# Tuning antibody loops against ribosomal protein eS27

The target was small ribosomal subunit protein eS27 from a Nitrososphaeria archaeon.

Target sequence: MAKKEKILLPKPKSAFYLVECPNCKIQKIVFSHSTINVKCPSCSSILCESTGGKAIIKGNIVRRLDQV

Starting antibody Fv, with heavy chain (HC) and light chain (LC) each numbered sequentially: VH: QVQLQESGPGLVKPSETLSLTCTVSGGSISSGISSWGWIRQPPGKGLEWIGSILNLEIPDYNPSLKSRVTISVDTSKNQFSLKMNSMTAADTAVYYCARGGSDYDYDSGYLLPNLFDYWGQGTLVTVSS VL: QSALTQPPSVSGAPGQRVAISCTGSSANIGPSGYVHWYQQLPRTAPKLLIYGNNKRPSGVPDRFSGSQSGTSASLVITGLQPEDEADYFCQSDYHYPSGTVFGTGTKVTVL

All structures and binding effects described here were predicted by computer, and none was measured in a lab.

## Around the CDR loops

The first mutant, HC S34R, put a long, positively charged side chain in CDR-H1. The serine had no known partner, because the starting antibody could not be placed reliably on the target. The score was essentially unchanged and the placement stayed uncertain, so the starting sequence remained the best design so far.

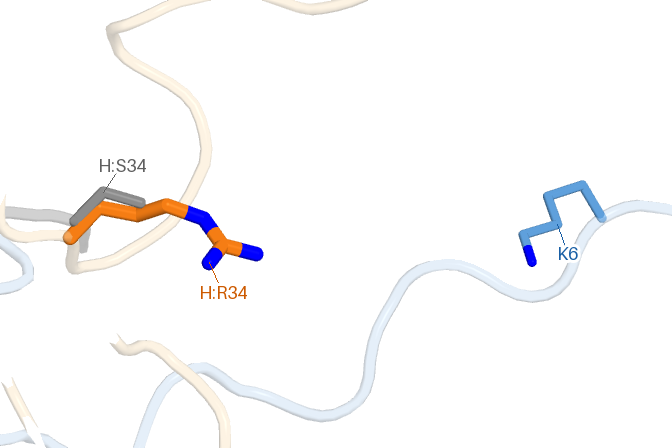
HC S34R near target K6, with the old side chain in gray, the new one in orange and target residues in blue. Each close-up shows one of several predicted models, with close polar atoms joined by dashes; only those that persist from model to model count as bonds in the text.

HC Y106N exchanged a CDR-H3 tyrosine, also without assignable contacts, for a small amide. This mutant was level with the start by the score. No dependable binding mode appeared, leaving the ring's role unknown.

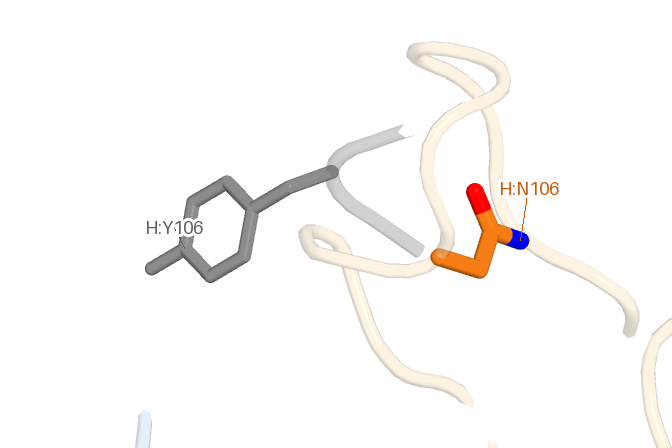
HC Y106N, with the old binder overlaid on the new pose and no target residue close enough to draw.

In CDR-L2, LC P57A replaced a proline whose partners were likewise unknown. It was predicted neither to stabilize nor to destabilize the complex. Alanine allows a more flexible backbone, but the docking remained unresolved.

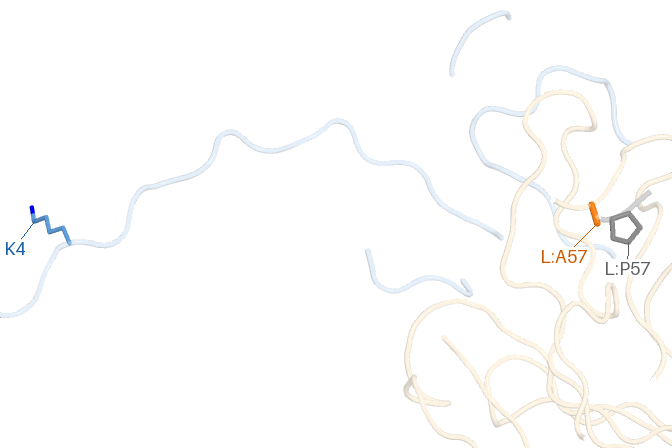
LC P57A, shown with target K4.

LC G30A added a methyl group to a CDR-L1 glycine with no established contacts. The score hardly moved. Alanine tends to restrict a loop more than glycine does, yet the antibody still had no settled position.

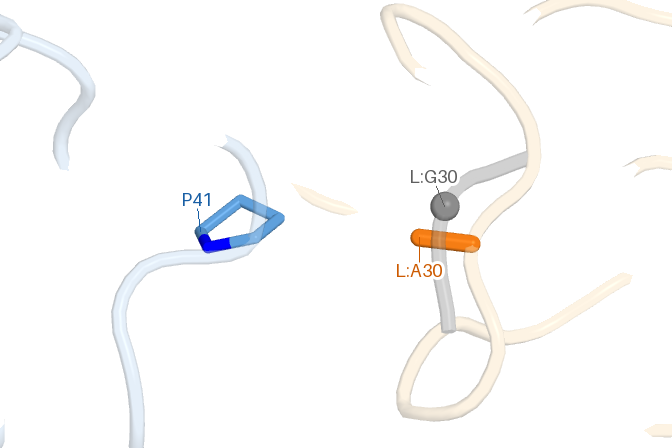
LC G30A, shown with target P41.

HC I33V shortened a CDR-H1 isoleucine that could not yet be paired with any target residue. The result was another tie. With both models uncertain, it said little about the size this position preferred.

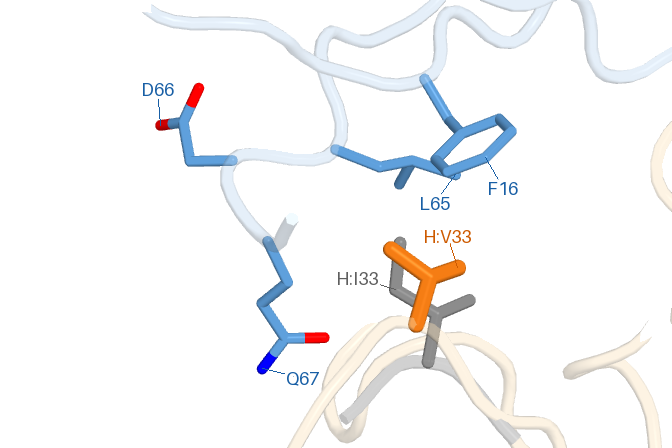
HC I33V with target F16, L65, D66 and Q67.

HC S108A/Y110K removed a hydroxyl and swapped an aromatic ring for a positive charge in CDR-H3, where neither original residue had defined contacts. By the score, this mutant was inferior to the start. It also lacked a trustworthy pose, and the decline could not be assigned to either mutation.

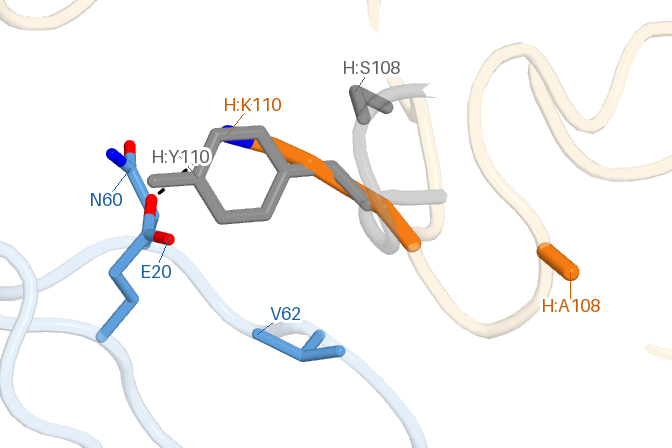
HC S108A/Y110K with target E20, N60 and V62, the old binder overlaid on the new pose.

Another pair joined HC N55D in CDR-H2 with LC Y96S in CDR-L3, again at positions with no known partners. Together they were predicted to destabilize the complex. The added negative charge or the missing ring could have been responsible, but the uncertain model could not distinguish them.

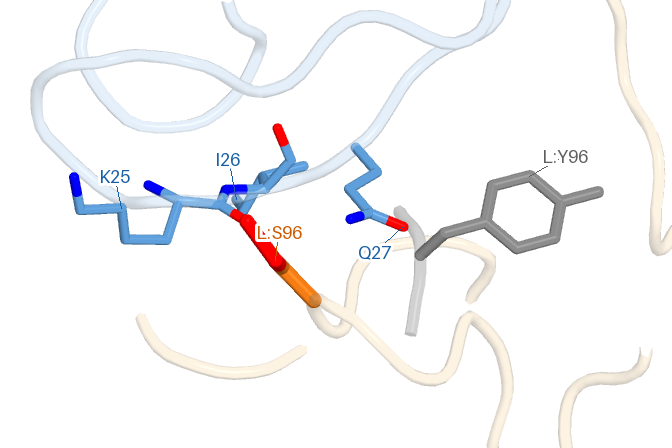
LC Y96S with target K25, I26 and Q27, the old binder overlaid on the new pose.

## CDR-L1

LC S32F placed a large hydrophobic ring where a serine had no identifiable contact. The score stayed about where it was. The extra nonpolar surface did not give the antibody a definite place to sit.

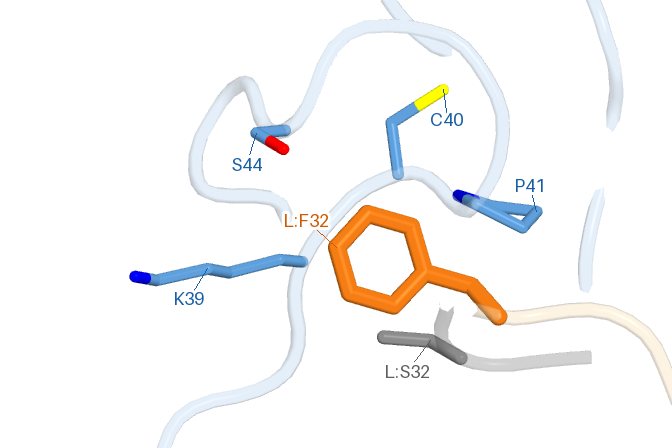
LC S32F with target K39, C40, P41 and S44.

LC S26E introduced a negative charge at another serine with no assigned partner. Its predicted effect was neutral. Although the target is rich in lysine, an acid here produced no reliable pose, and the start remained the best design so far.

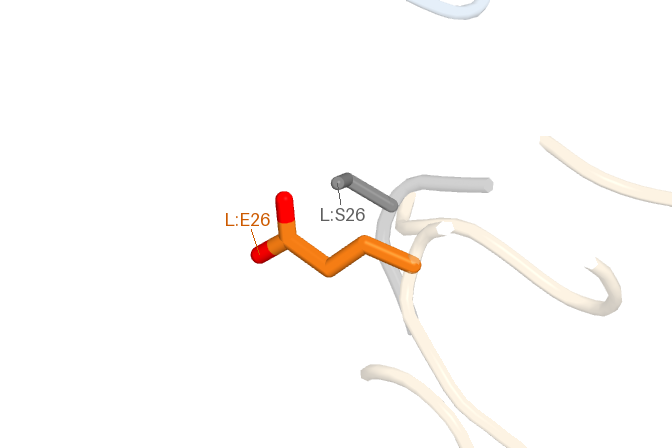
LC S26E, with no target residue close enough to draw.

LC Y34H replaced a tyrosine, whose contacts were equally undefined, with a smaller, more polar ring. This mutant was far superior by the score and became the best design so far. The antibody now had a pose firm enough to read, yet LC H34 itself made no consistent contact with the target.

The contacts therefore did not explain the gain. One possibility is that histidine let the neighboring loops adopt a shape that fitted the target.

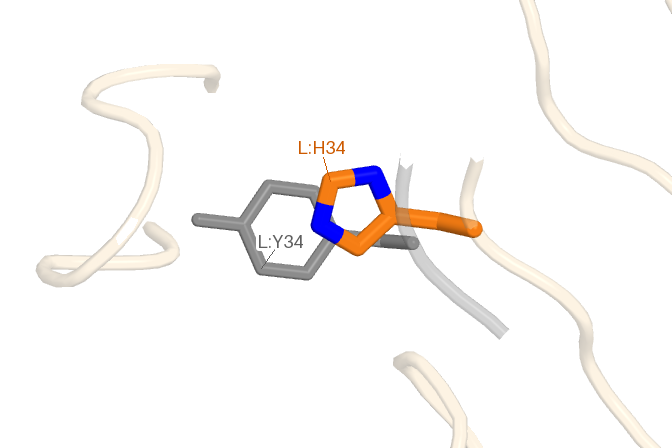
LC Y34H, with no target residue near enough to appear.

## CDR-L3 and the target strand around Q27

With LC Y34H carried forward, LC Y96N changed a tyrosine that lay against target Q27 and shared a backbone-to-backbone hydrogen bond with it. The mutation was predicted to destabilize the complex severely.

The asparagine only grazed target I26 and Q27, and the hydrogen bond was gone. LC P97 picked up packing against target L18 and Q27, without making up the loss. Any residue here could in principle offer the same backbone atoms, so the ring probably helped hold them in position against the strand.

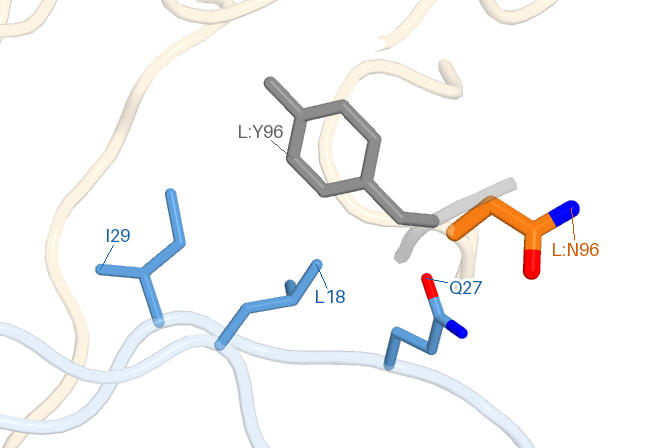
LC Y96N with target L18, Q27 and I29.

LC Y94V/Y96N combined that asparagine with a second change. Alongside LC Y96's hold on target Q27, LC Y94 had rested on target P41, hydrogen-bonded to its backbone, and used its own backbone to bond with target K28. The double mutant was inferior by the score, though less drastically than LC Y96N alone.

The antibody shifted, neither new residue kept a stable contact, and LC P97 came to rest on target L18. Since adding valine did not deepen the loss, the tyrosine at LC 94 may have been less important than the one at LC 96, although the altered pose clouded that comparison.

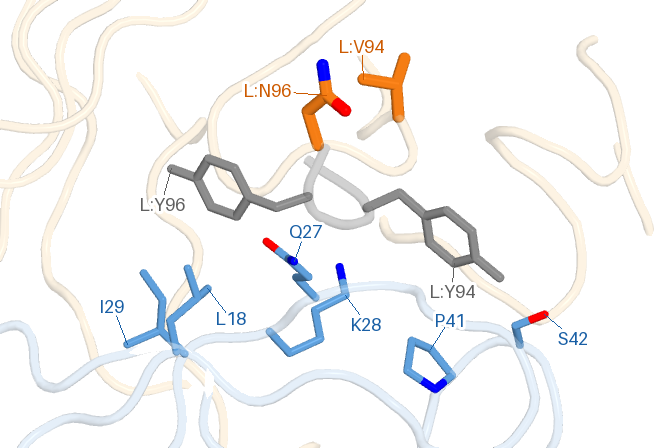
LC Y94V/Y96N with target L18, Q27, K28, I29, P41 and S42.

## Heavy-chain loops beside I36 and R63

HC S108T added a methyl group to a CDR-H3 serine that brushed target I36 and V38. Small as the change was, the mutant proved far inferior by the score. Threonine made the same glancing contacts, so they offered no explanation. Its branch close to the backbone may have disfavored the shape the loop needed.

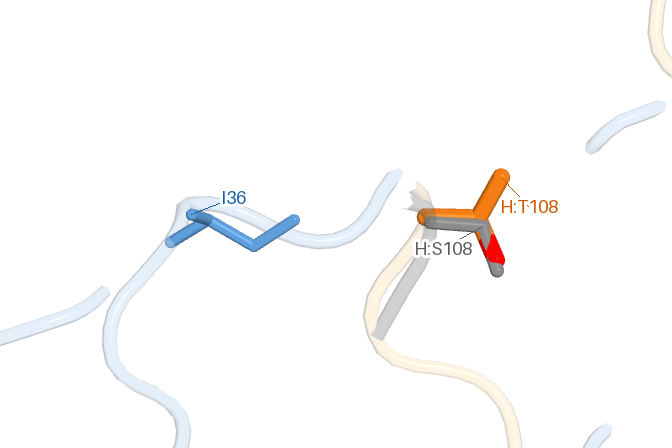
HC S108T beside target I36.

In CDR-H2, HC I58T made a smaller, polar residue out of an isoleucine that leaned on target R63. A large destabilization was predicted, and the antibody could no longer be placed with confidence. Arginine has a hydrocarbon stretch beneath its charged tip, and isoleucine was plausibly better suited to covering it than threonine.

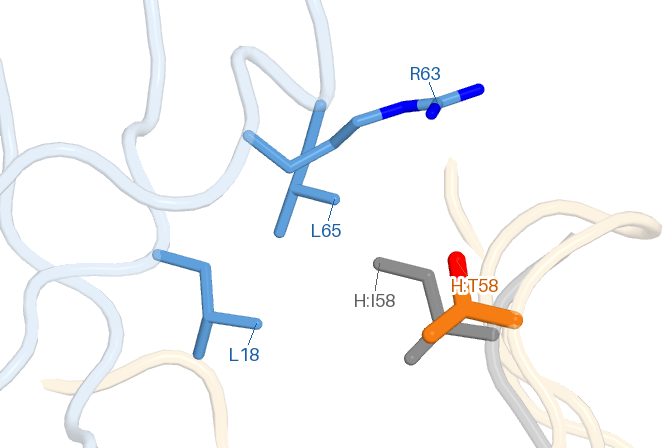
HC I58T overlaid on the earlier design's pose, with target L18, R63 and L65.

HC G109L gave a bulky side chain to a CDR-H3 glycine that lightly touched target I29, V30, F31, I36 and V38. The score rated it far inferior, and this mutant also lost its defined pose.

Those hydrophobic neighbors might look inviting for leucine, but the glycine probably sat where there was little spare room. It may also have allowed a backbone turn that leucine resists. The design with only LC Y34H remained the best so far.

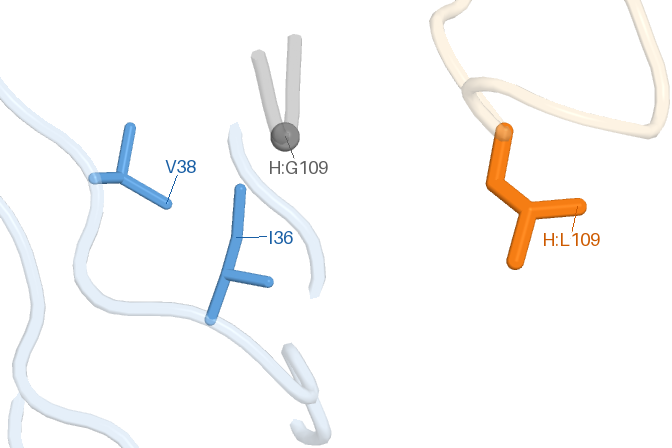
HC G109L overlaid on the earlier design's pose, with target I36 and V38.

## The I26–I29 strand and the F16–L65 patch

HC P113V/LC H95L changed both third CDRs at once. The proline had packed against target I29, and the histidine against target I26. The pair was predicted to stabilize the complex, and both mutations joined LC Y34H in the best design so far.

HC V113 kept the contact with target I29, while LC L95 lay along target Q27, K28 and I29. CDR-L1 engaged as well: the backbone of LC S26 hydrogen-bonded to target S42, LC P31 packed on that serine, and LC S32 formed a backbone-to-backbone bond with target P41. Better nonpolar coverage of the strand is a reasonable explanation, but neither mutation was tested alone, so the credit belonged to the pair.

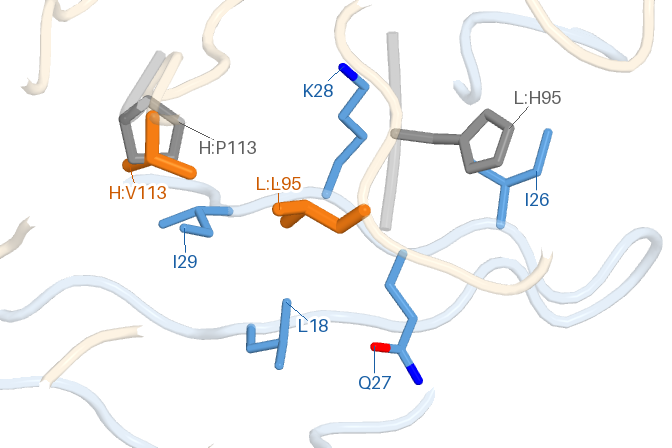
HC P113V/LC H95L with target L18, I26, Q27, K28 and I29.

HC I33W enlarged the CDR-H1 isoleucine, which by now sat against target F16, L65 and D66. Tryptophan was inferior by the score and was not kept.

It still covered target F16 and L65 but no longer packed on D66. Elsewhere, HC I58 gained contact with target L65 while HC V113 lost target I29. The large ring may have nudged the heavy chain out of its fit. Valine's earlier tie was compatible with a preference for a compact side chain, though it came from an uncertain pose.

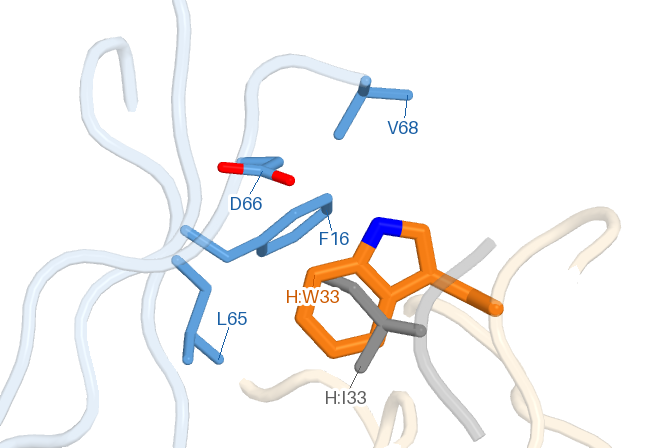
HC I33W with target F16, L65, D66 and V68.

LC Y94D put a short acid in place of a tyrosine that now packed against target I26 and P41. The prediction was a more stable complex, making this the best design so far.

The aspartate formed a salt bridge with target K28, and HC I58 gained packing on target L18. Meanwhile, the contacts that LC S26, P31 and S32 had made with target P41 and S42 disappeared. The charge pair seemed to be worth more than the lost contacts, and it was something neither tyrosine nor valine could provide.

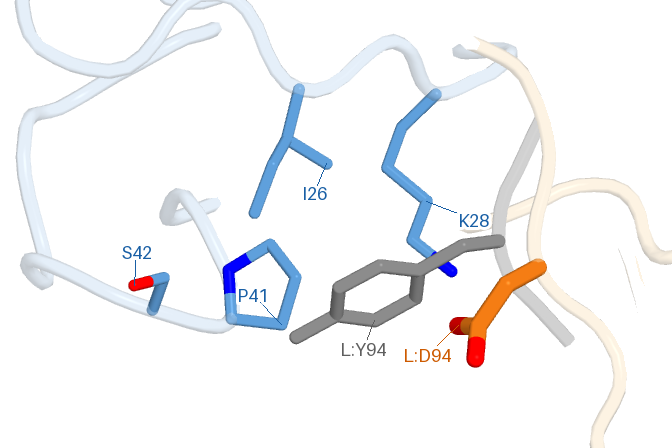
LC Y94D with target I26, K28, P41 and S42.

## What eS27 wants from a binder

The overall best design carried HC P113V and LC Y34H/Y94D/H95L. It was far superior to the start by the score, and its interface was predicted with confidence.

Final sequence: VH: QVQLQESGPGLVKPSETLSLTCTVSGGSISSGISSWGWIRQPPGKGLEWIGSILNLEIPDYNPSLKSRVTISVDTSKNQFSLKMNSMTAADTAVYYCARGGSDYDYDSGYLLVNLFDYWGQGTLVTVSS VL: QSALTQPPSVSGAPGQRVAISCTGSSANIGPSGHVHWYQQLPRTAPKLLIYGNNKRPSGVPDRFSGSQSGTSASLVITGLQPEDEADYFCQSDDLYPSGTVFGTGTKVTVL

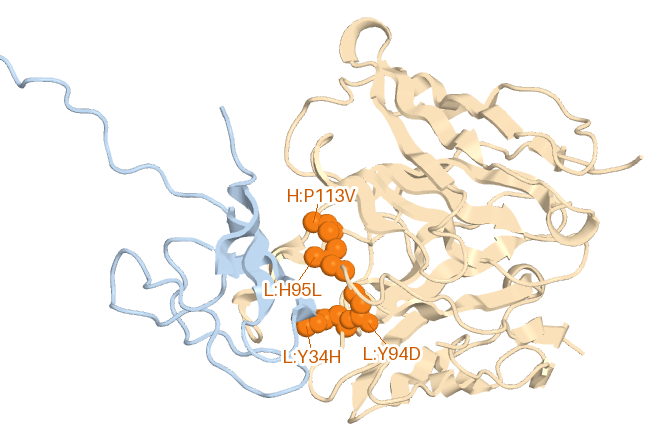
The final complex, with the target in pale blue, the binder in pale orange and side chains that differ from the start as orange spheres.

The predictions favored a binder that gripped the target strand from I26 to I29 with both backbone bonds and nonpolar side chains. LC Y96 bonded backbone to backbone with target Q27, and HC L111 did the same with target I29. HC L54, L111 and V113 and LC L95 clustered around that isoleucine, while LC P97 covered target I26.

Next to the strand, the models favored hydrophobic cover for target F16, supplied by HC I33, Y104 and L111. HC Y104 also reached target F31, HC I33 and N55 met L65, and HC I58 lay on L18 and R63. HC Y110 packed against target K28 and V38 and hydrogen-bonded to the backbone of K39. Acids belonged where they could reach a positive charge, with LC D94 pairing with target K28 and HC E57 with target R63. Several of these residues, including HC E57, were never varied, so their roles rested on the structure alone.

The predictions argued against extra bulk at HC 33, 108 and 109, and against small polar replacements for HC I58 or LC Y96. They favored keeping a compact hydrophobic residue at HC 33, serine and glycine at HC 108 and 109, and histidine at LC 34, which brought a large predicted gain without steadily touching the target.